# Side-chain substitutions in a minibinder against an actinomycete protein

The starting design was a 72-residue minibinder that lay against its target with a helix and an extended C-terminal segment. The target was a pyridoxamine 5'-phosphate oxidase N-terminal domain-containing protein from Actinomycetes. All structures and outcomes described here were computed, and none was measured.

Target sequence: MEPLTPQARELLAGPNFAIVATTNADGSLQQTVVWAKERDGEIVFSSNTSRAKTRNLERDPNVSVLVIDRENGYRYSSIRGTARVEEAGANELIDELSHDYDGRPWPEEQPWKPRSTIVVTPARIIEH

Starting design: QDPLEFLLSMDFESPEEFFQMVMAIVLLQFPDLSSEEAQERFRELRQKAAKAWRRRNGEEVPEVEVEFDIDQ

Structure prediction before any mutation:
Amino acid sequence: MEPLTPQARELLAGPNFAIVATTNADGSLQQTVVWAKERDGEIVFSSNTSRAKTRNLERDPNVSVLVIDRENGYRYSSIRGTARVEEAGANELIDELSHDYDGRPWPEEQPWKPRSTIVVTPARIIEH
Amino acid sequence: QDPLEFLLSMDFESPEEFFQMVMAIVLLQFPDLSSEEAQERFRELRQKAAKAWRRRNGEEVPEVEVEFDIDQ
């Protein structure tokens, strides 16, 4: 178990994109770009329950999150860990992320789809 | 530095990190990740770097499914 480093915390505190990699049922990789932030030493991002990454993580909690400095592409934190899915607070989180990244509240276009918070506990970090 | 040379110089522990960095580089070059230019660049980088990875490590990289929109 390796905690978030100072650089990883800094990158997660800014509006830098995170690339999340999960494993599909057939063993192939699935990748998406998300807004993410730190919460109490863990990485949090929002997803609705119908998204492939949510289903993948419920089956196989191993996850990789790469955060790259949007102003210096040579600066990145590659974070491997395990994910859990939380239902509480998910609407608040996406709203917080929307403010952090876009400067506005989240304009929910699919309110009929439930949201989850994905929480990643870091285990191993490689940085540049 | 050339993005391909940078990718090949990195000490990746797994194919996941490799493909994540490929996508990150494309995202930094093309803000609209869904654009045709961004997708062509991703395929180009992936193909070239996968060949070098196989030569260097003796392993095939797994197939990756990529969503080219920011996923919320």

The binder's second helix rested on the target's β-strands, with Q20, M21, M23, A24, L27 and L28 covering a largely nonpolar patch that included target F17, I19, L66 and I68. Nearer the N-terminus, F6 and M10 met target Y74 and Y76, while E13 formed a salt bridge with target R124. The segment from E63 to E67 paired through its backbone with target L29 and Q31, and the tail reached target V33 and W35. Throughout, residues belong to the binder unless assigned to the target.

## 1. V64S, E65Y and Q72T

With V64S, E65Y and Q72T in place, predicted binding fell sharply. In the starting design, strand residue V64 had rested against target L29 and Q31, its neighbour E65 had hydrogen-bonded to target N24, and the terminal Q72 had touched target W35, I94 and W106. The variant could not be placed reliably on the target, so its contacts offered no explanation. The starting design was retained.

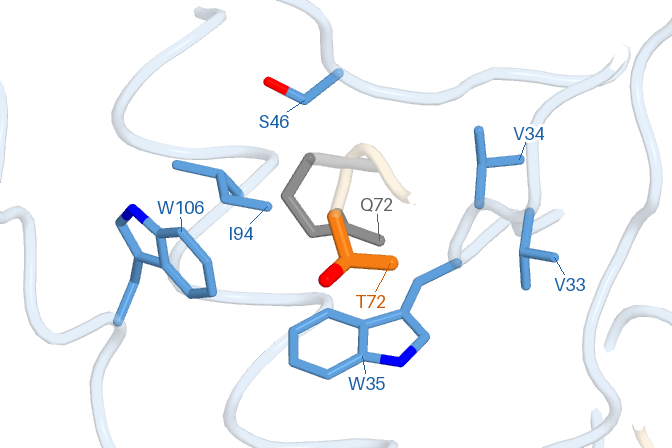
Close-up of Q72T near target W35, I94 and W106, with the old side chain gray, the new one orange and target residues blue. The close-ups each come from a single predicted structure, whose polar contacts are dashed; the discussion ignores those that don't recur across predictions.

## 2. A38K

For A38K, predicted binding to the target was much higher. Position 38 lay in the third helix, where neither alanine nor lysine made a lasting target contact. Elsewhere, E16 gained packing on target A21 and L27 on target I19, while M23 lost target V33. An indirect effect on the binder's fold or seating was possible, but the contacts did not account for so large a gain. This variant became the running best.

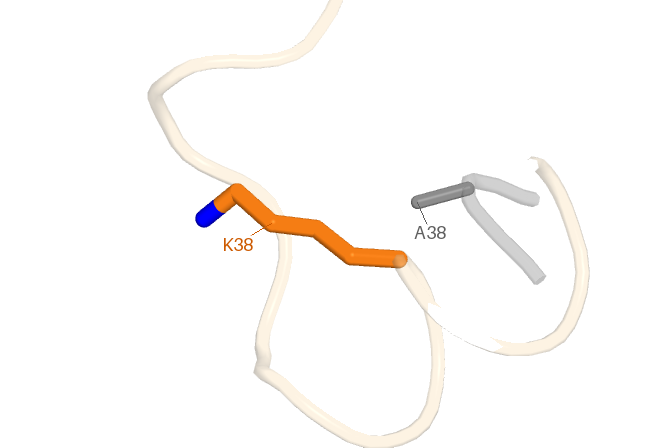
Close-up of A38K, with no target residue near enough to be drawn.

## 3. E67D, F68K and Q72F

Of the running best and the E67D, F68K, Q72F variant, the running best was predicted to bind far better. D67 kept the strand's backbone bond to target Q31 but lost that to target V33, and K68 gave up a glancing contact with the same valine. F72 lay against target W35 and W106, abandoning glutamine's backbone bonds to target N48. Aromatic packing may have been a poor exchange for these polar anchors, although no substitution could be blamed individually.

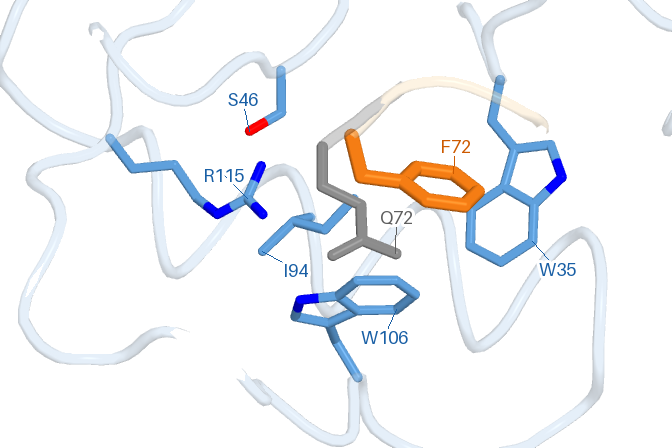
Close-up of Q72F near target W35, W106 and R115.

## 4. Q29F

Variant Q29F showed essentially no change in computed affinity. Neither glutamine nor phenylalanine at this second-helix position held a steady contact with the target, so the added ring apparently had nothing to bury itself against in this design. The substitution was not kept.

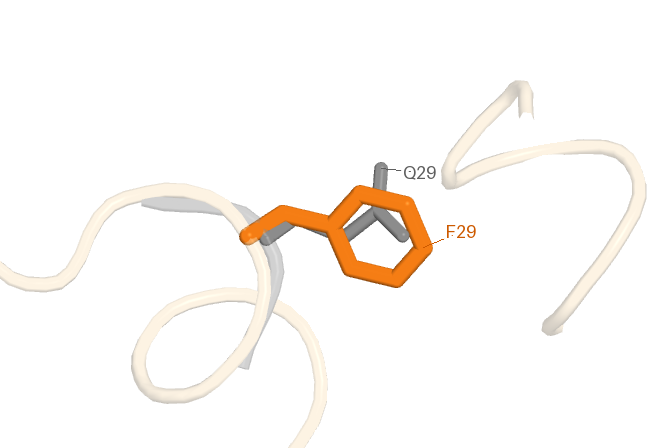
Close-up of Q29F, with no target residue within drawing range.

## 5. M23L

With M23L in place, modelled binding fell. Methionine had extended from the second helix to target I19, Q31 and T32, whereas leucine reached only I19 and Q31. Nearby F19 also lost its contacts with target L29 and Q31. Since both side chains are hydrophobic, the difference was probably one of shape, with flexible, unbranched methionine fitting the site better. M23 was retained.

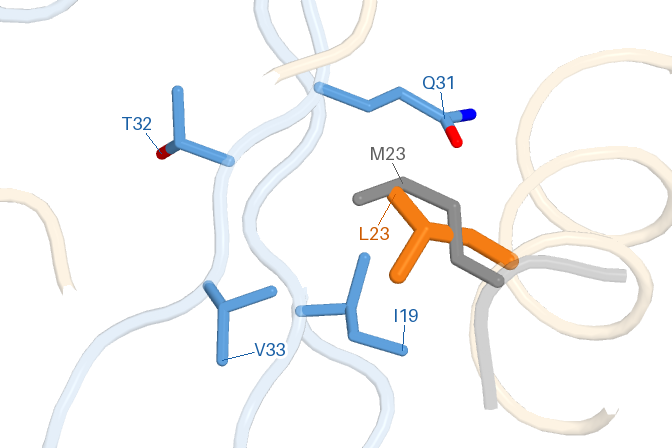
Close-up of M23L beside target I19, Q31, T32 and V33.

## 6. M23F, E63M and F68N

For M23F with E63M and F68N, predicted binding was much lower. F23 packed against target I19, T32 and V33 but no longer against target Q31. The two loop substitutions removed only faint contacts, although E67 also lost its backbone bond to target V33. A rigid ring at position 23 may have disturbed the fit beside the paired strand, but its effect was not isolated. The running best was unchanged.

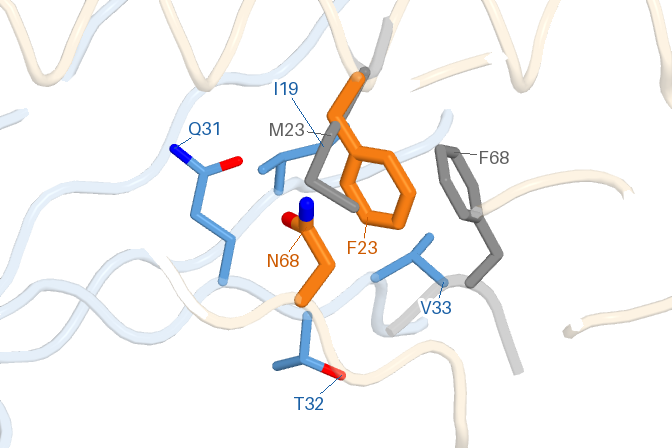
Close-up of M23F and F68N with target I19, Q31, T32 and V33.

## 7. M10Q, E63K and D71N

Between the running best and the M10Q, E63K, D71N variant, the better predicted binder was the variant. Q10 only grazed target Y76, on which methionine had packed, but the other two loop positions became more engaged. K63 touched target S28 and formed a backbone bond with target L29. Whereas D71 had made only marginal contacts, N71 hydrogen-bonded to target V33, W35 and R115 and lay against target I94 and W106. A neutral amide is easier to bury than a carboxylate, which may have helped. All three substitutions were carried forward.

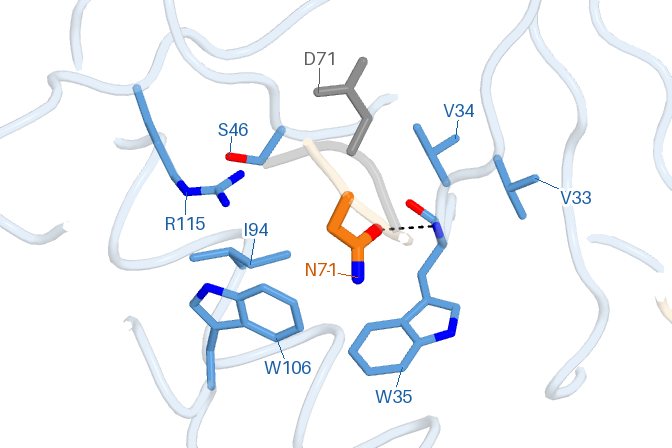
Close-up of D71N among target V33, W35, I94, W106 and R115.

## 8. E16A, A24G and Q29F

The E16A, A24G, Q29F variant left predicted affinity about where it was. Along the second helix, A16 kept target L29 but lost target A21, and G24 merely brushed target I68, against which alanine had packed. F29 now reached target Y74. Small losses and a new aromatic contact may have offset one another, and the variant was set aside.

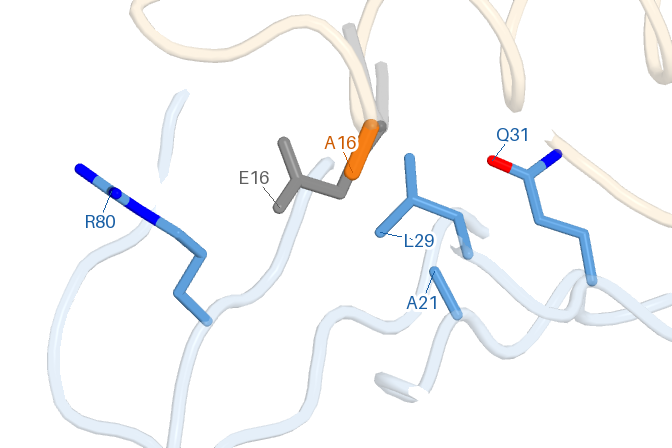
Close-up of E16A near target A21, L29, Q31 and R80.

## 9. D2S

With D2S in place, computed binding stayed level. The aspartate, in the N-terminal loop, had made no stable contact, and serine only skimmed target Y74. Its charge seemed to matter little so far out on the rim, and D2 was retained.

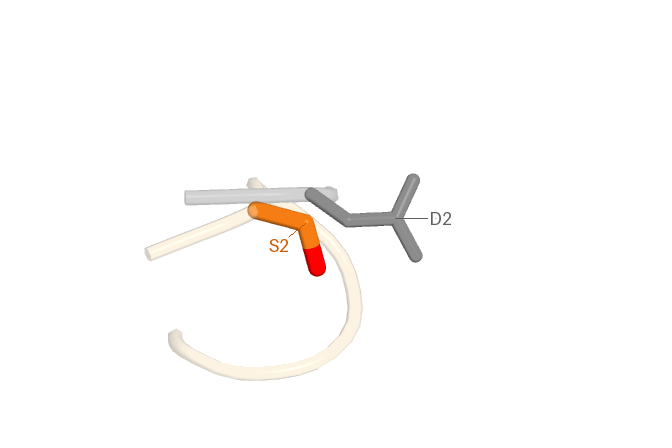
Close-up of D2S, with no target residue close enough to appear.

## 10. M21L, I70Q and Q72E

For M21L with I70Q and Q72E, predicted binding was lower. L21 kept the helix's contacts with target L66 and Y76 but lost target I68. Q70 met the same target residues as isoleucine, F17, V33 and W35, but brought a polar amide to that hydrophobic surface. E72 kept its bonds to target S47 and N48 and lost the one to target K53. A more polar tail may have been costlier to bury, though the three effects could not be separated. None was adopted at this step.

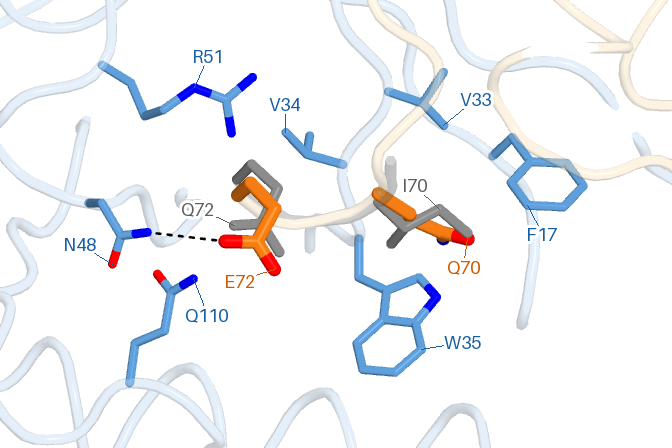
Close-up of Q72E and I70Q near target F17, V33, W35 and N48.

## 11. F19I, E65L and N71K

Neither the running best nor the F19I, E65L, N71K variant was clearly the better predicted binder. In the helix, isoleucine lost the hold of F19 on target L29. L65 preserved the strand's backbone bonds to target L29 and Q31, which do not require a glutamate. K71 exchanged asparagine's broad set of contacts for a backbone bond to target K53. New contacts between Q10 and target Y76 and H128 may have compensated. The running best stood.

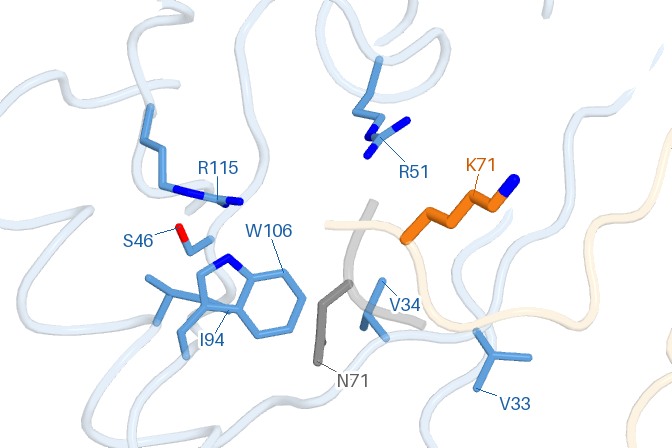
Close-up of N71K near target V33, R51, I94, W106 and R115.

## 12. E13Q, E16R and I70V

The E13Q, E16R, I70V variant produced no appreciable change in predicted affinity. Q13 still touched target R124 but could not form a salt bridge. R16 gained a hydrogen bond to target S64 while bringing its positive charge close to target R80. V70 kept the hydrophobic contacts of isoleucine and added target V34. The poorer electrostatics were thus either minor or offset, and the variant was not kept.

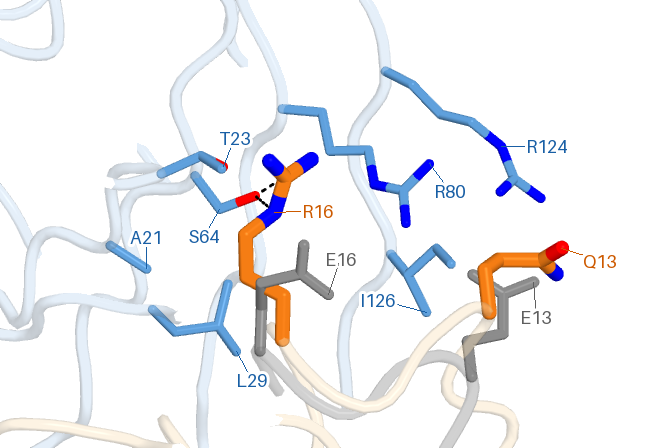
Close-up of E16R and E13Q near target S64, R80, R124 and I126.

## 13. M21L, L28V and Q29F

With M21L, L28V and Q29F in place, predicted binding rose. L21 again lost target I68, but V28 kept leucine's contacts with target I68 and R70 and added target G73, while F29 packed against target G73 and Y74. Q29F alone had been neutral in an earlier design, so the smaller valine may have let this end of the helix settle against the target loop and bring the ring into use. No variant isolated that effect, and all three substitutions entered the running best.

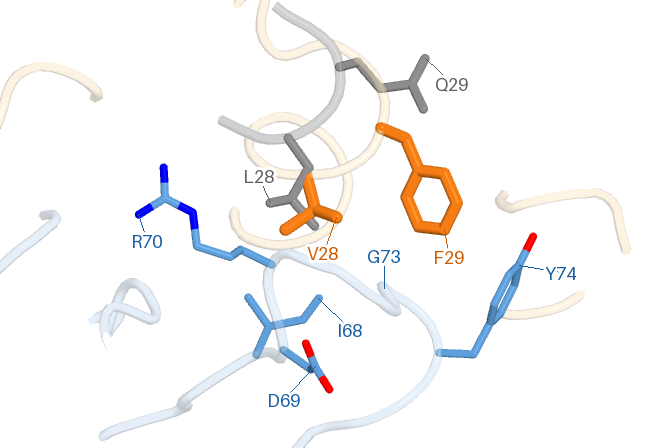
Close-up of L28V and Q29F beside target I68, R70, G73 and Y74.

## 14. F6H, E67L and N71T

For F6H with E67L and N71T, modelled binding was lower. In the first helix, F6 had packed against target Y74, Y76 and H128; histidine kept Y74, hydrogen-bonded to Y76 and lost H128. L67 preserved the backbone bond to target Q31. T71 kept the bonds that N71 by then made to target V33 and K53, but lost its packing on target T32 and R51. Q10 and F12 also ceased to pack on target Y76, suggesting that a loosened aromatic cluster contributed. The variant was discarded.

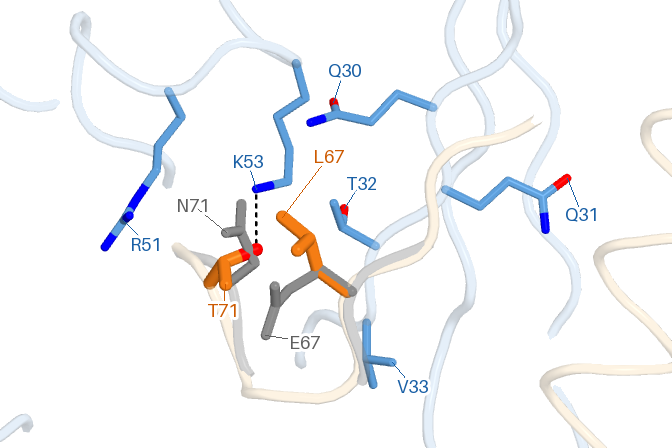
Close-up of N71T and E67L with target Q31, T32, V33, R51 and K53.

## 15. F12E, A24G and Q72H

Set against the F12E, A24G, Q72H variant, the running best was the better predicted binder. Loop residue F12 had covered target Y76 and I126, whereas glutamate made no lasting contact, and neighbouring E13 lost its salt bridges to target R80 and R124. G24 loosened the contact with target I68. H72 stayed against target W35 but lost glutamine's hydrogen bonds to the backbone of target W35 and S46. Placing a charge at a hydrophobic contact was a plausible, though unisolated, cause.

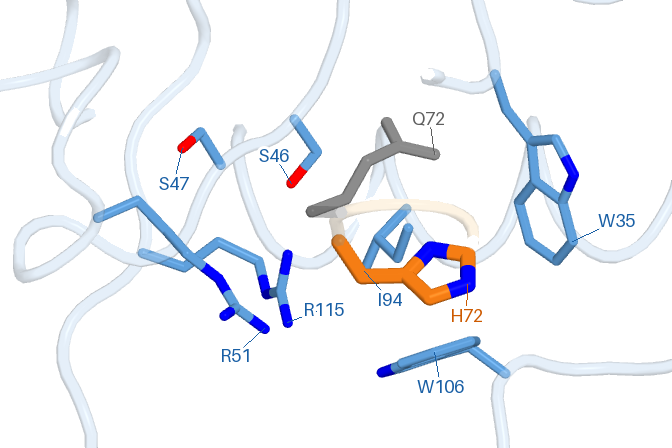
Close-up of Q72H near target W35, S46, W106 and R115.

## 16. E16L, F29M and E65D

The E16L, F29M, E65D variant showed a loss in predicted affinity. L16 added packing on target A21, M29 still met target G73 and Y74, and D65 kept the strand pairing. V28 lost target G73, but these modest changes did not clearly explain the result. The running best was retained.

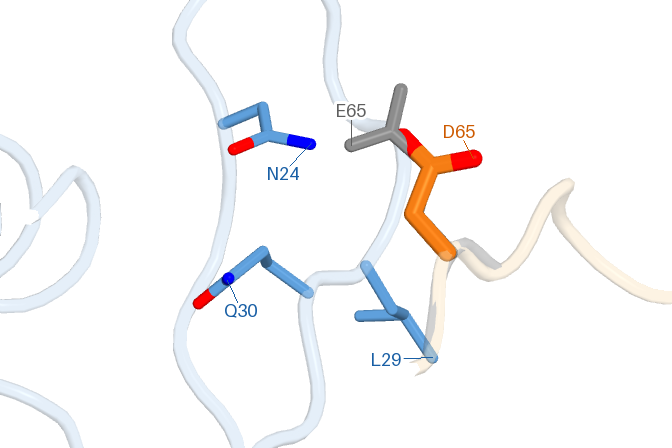
Close-up of E65D beside target N24, L29 and Q30.

## 17. F6N

With F6N in place, predicted binding fell steeply. Asparagine touched only target Y74, giving up target Y76 and H128. As in the variant carrying F6H, Q10 and F12 also lost their packing on target Y76. This single substitution suggested that a large nonpolar ring at position 6 both covered the target's aromatic patch and supported the neighbouring binder residues. F6 was kept.

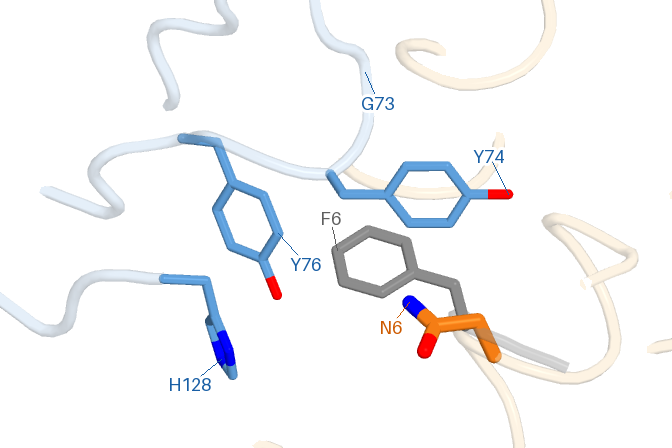
Close-up of F6N with target G73, Y74, Y76 and H128.

## 18. E16A, Q20L and A24G

For E16A with Q20L and A24G, predicted binding was higher. A16 kept target L29, and G24 lay only lightly against the target where alanine had packed on I68. Q20 had hydrogen-bonded to target I19, Q31 and S64; leucine gave up those bonds and packed against target I19, V20, A21, Q31, S64, V65 and L66. This largely nonpolar floor plausibly suited a hydrocarbon better than a buried amide. E16A and A24G had featured in a neutral variant at step 8, which pointed to Q20L without proving it, since the background differed. All three were carried forward.

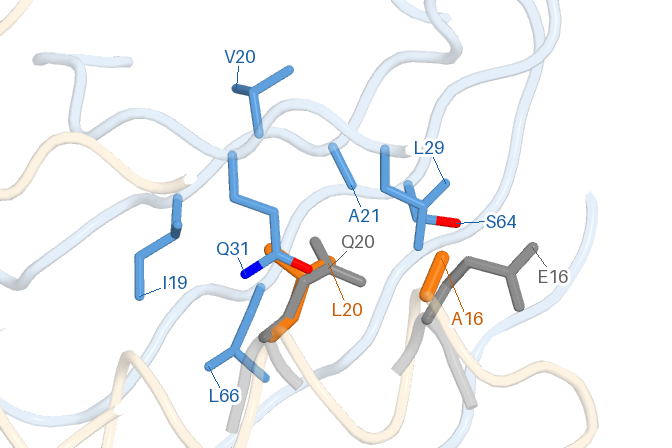
Close-up of Q20L and E16A with target I19, A21, L29, S64 and L66.

## 19. F12Q, E13T and A16H

Of the running best and the F12Q, E13T, A16H variant, the former was predicted to bind much better. Q12 lost the packing on target Y76, T13 lost the salt bridges to target R80 and R124, and both only grazed target I126. H16 touched target L29, as alanine had. Removing adjacent hydrophobic and ionic anchors together probably released this loop, and the variant was not adopted.

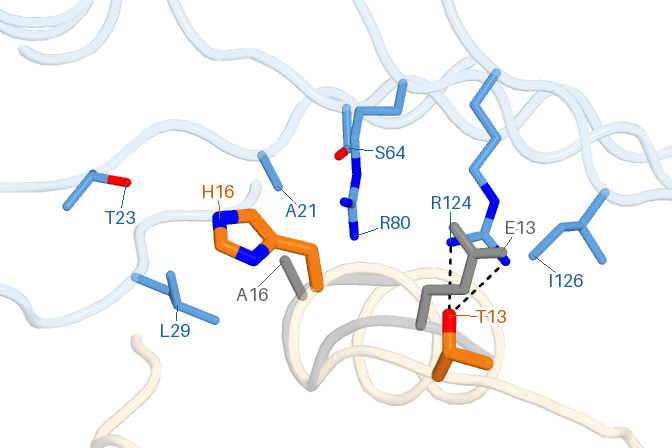
Close-up of A16H and E13T near target L29, R80, R124 and I126.

## The final design and what the target favors

The best design was that of step 18, which carried M10Q, E16A, Q20L, M21L, A24G, L28V, Q29F, A38K, E63K and D71N. It had a confidently modelled interface and was predicted to bind far better than the start.

Final design: QDPLEFLLSQDFESPAEFFLLVMGIVLVFFPDLSSEEKQERFRELRQKAAKAWRRRNGEEVPKVEVEFDINQ

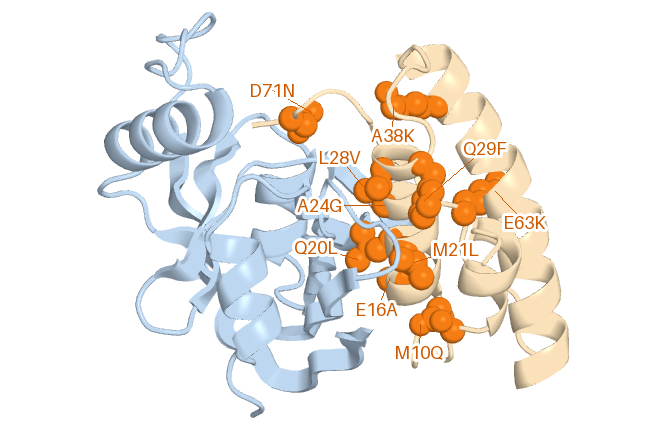
The whole final complex, with the target pale blue, the binder pale orange and side chains that differ from the start shown as orange spheres.

The predictions favored a hydrophobic helix face over the target's strands, with leucine at position 20, methionine at 23, and L27, V28 and F29 continuing across target F17 and I68 to Y74. Beside it, they favored phenylalanines at 6 and 12 against target Y74, Y76, I126 and H128. E13 and E17 supplied acidic partners for the target's arginines, E13 for R80 and R124 and E17 for R80, although one variant lacking the charge at 13 held level.

Residues 63 to 67 paired with target L29 and Q31 mainly through the backbone. In the tail, the predictions favored a small aliphatic residue at 70, against target V33 and W35, and glutamine at 72. Asparagine at 71 arrived with a gain, though a variant with lysine there fared about as well. Lysine at 38 was strongly favored for reasons the contacts did not reveal.

The clearest changes to avoid, each computed alone, were a small polar residue at 6 and leucine at 23. Polar replacements at 12 and every replacement tried at 72 also accompanied predicted losses, but only in combination with other substitutions.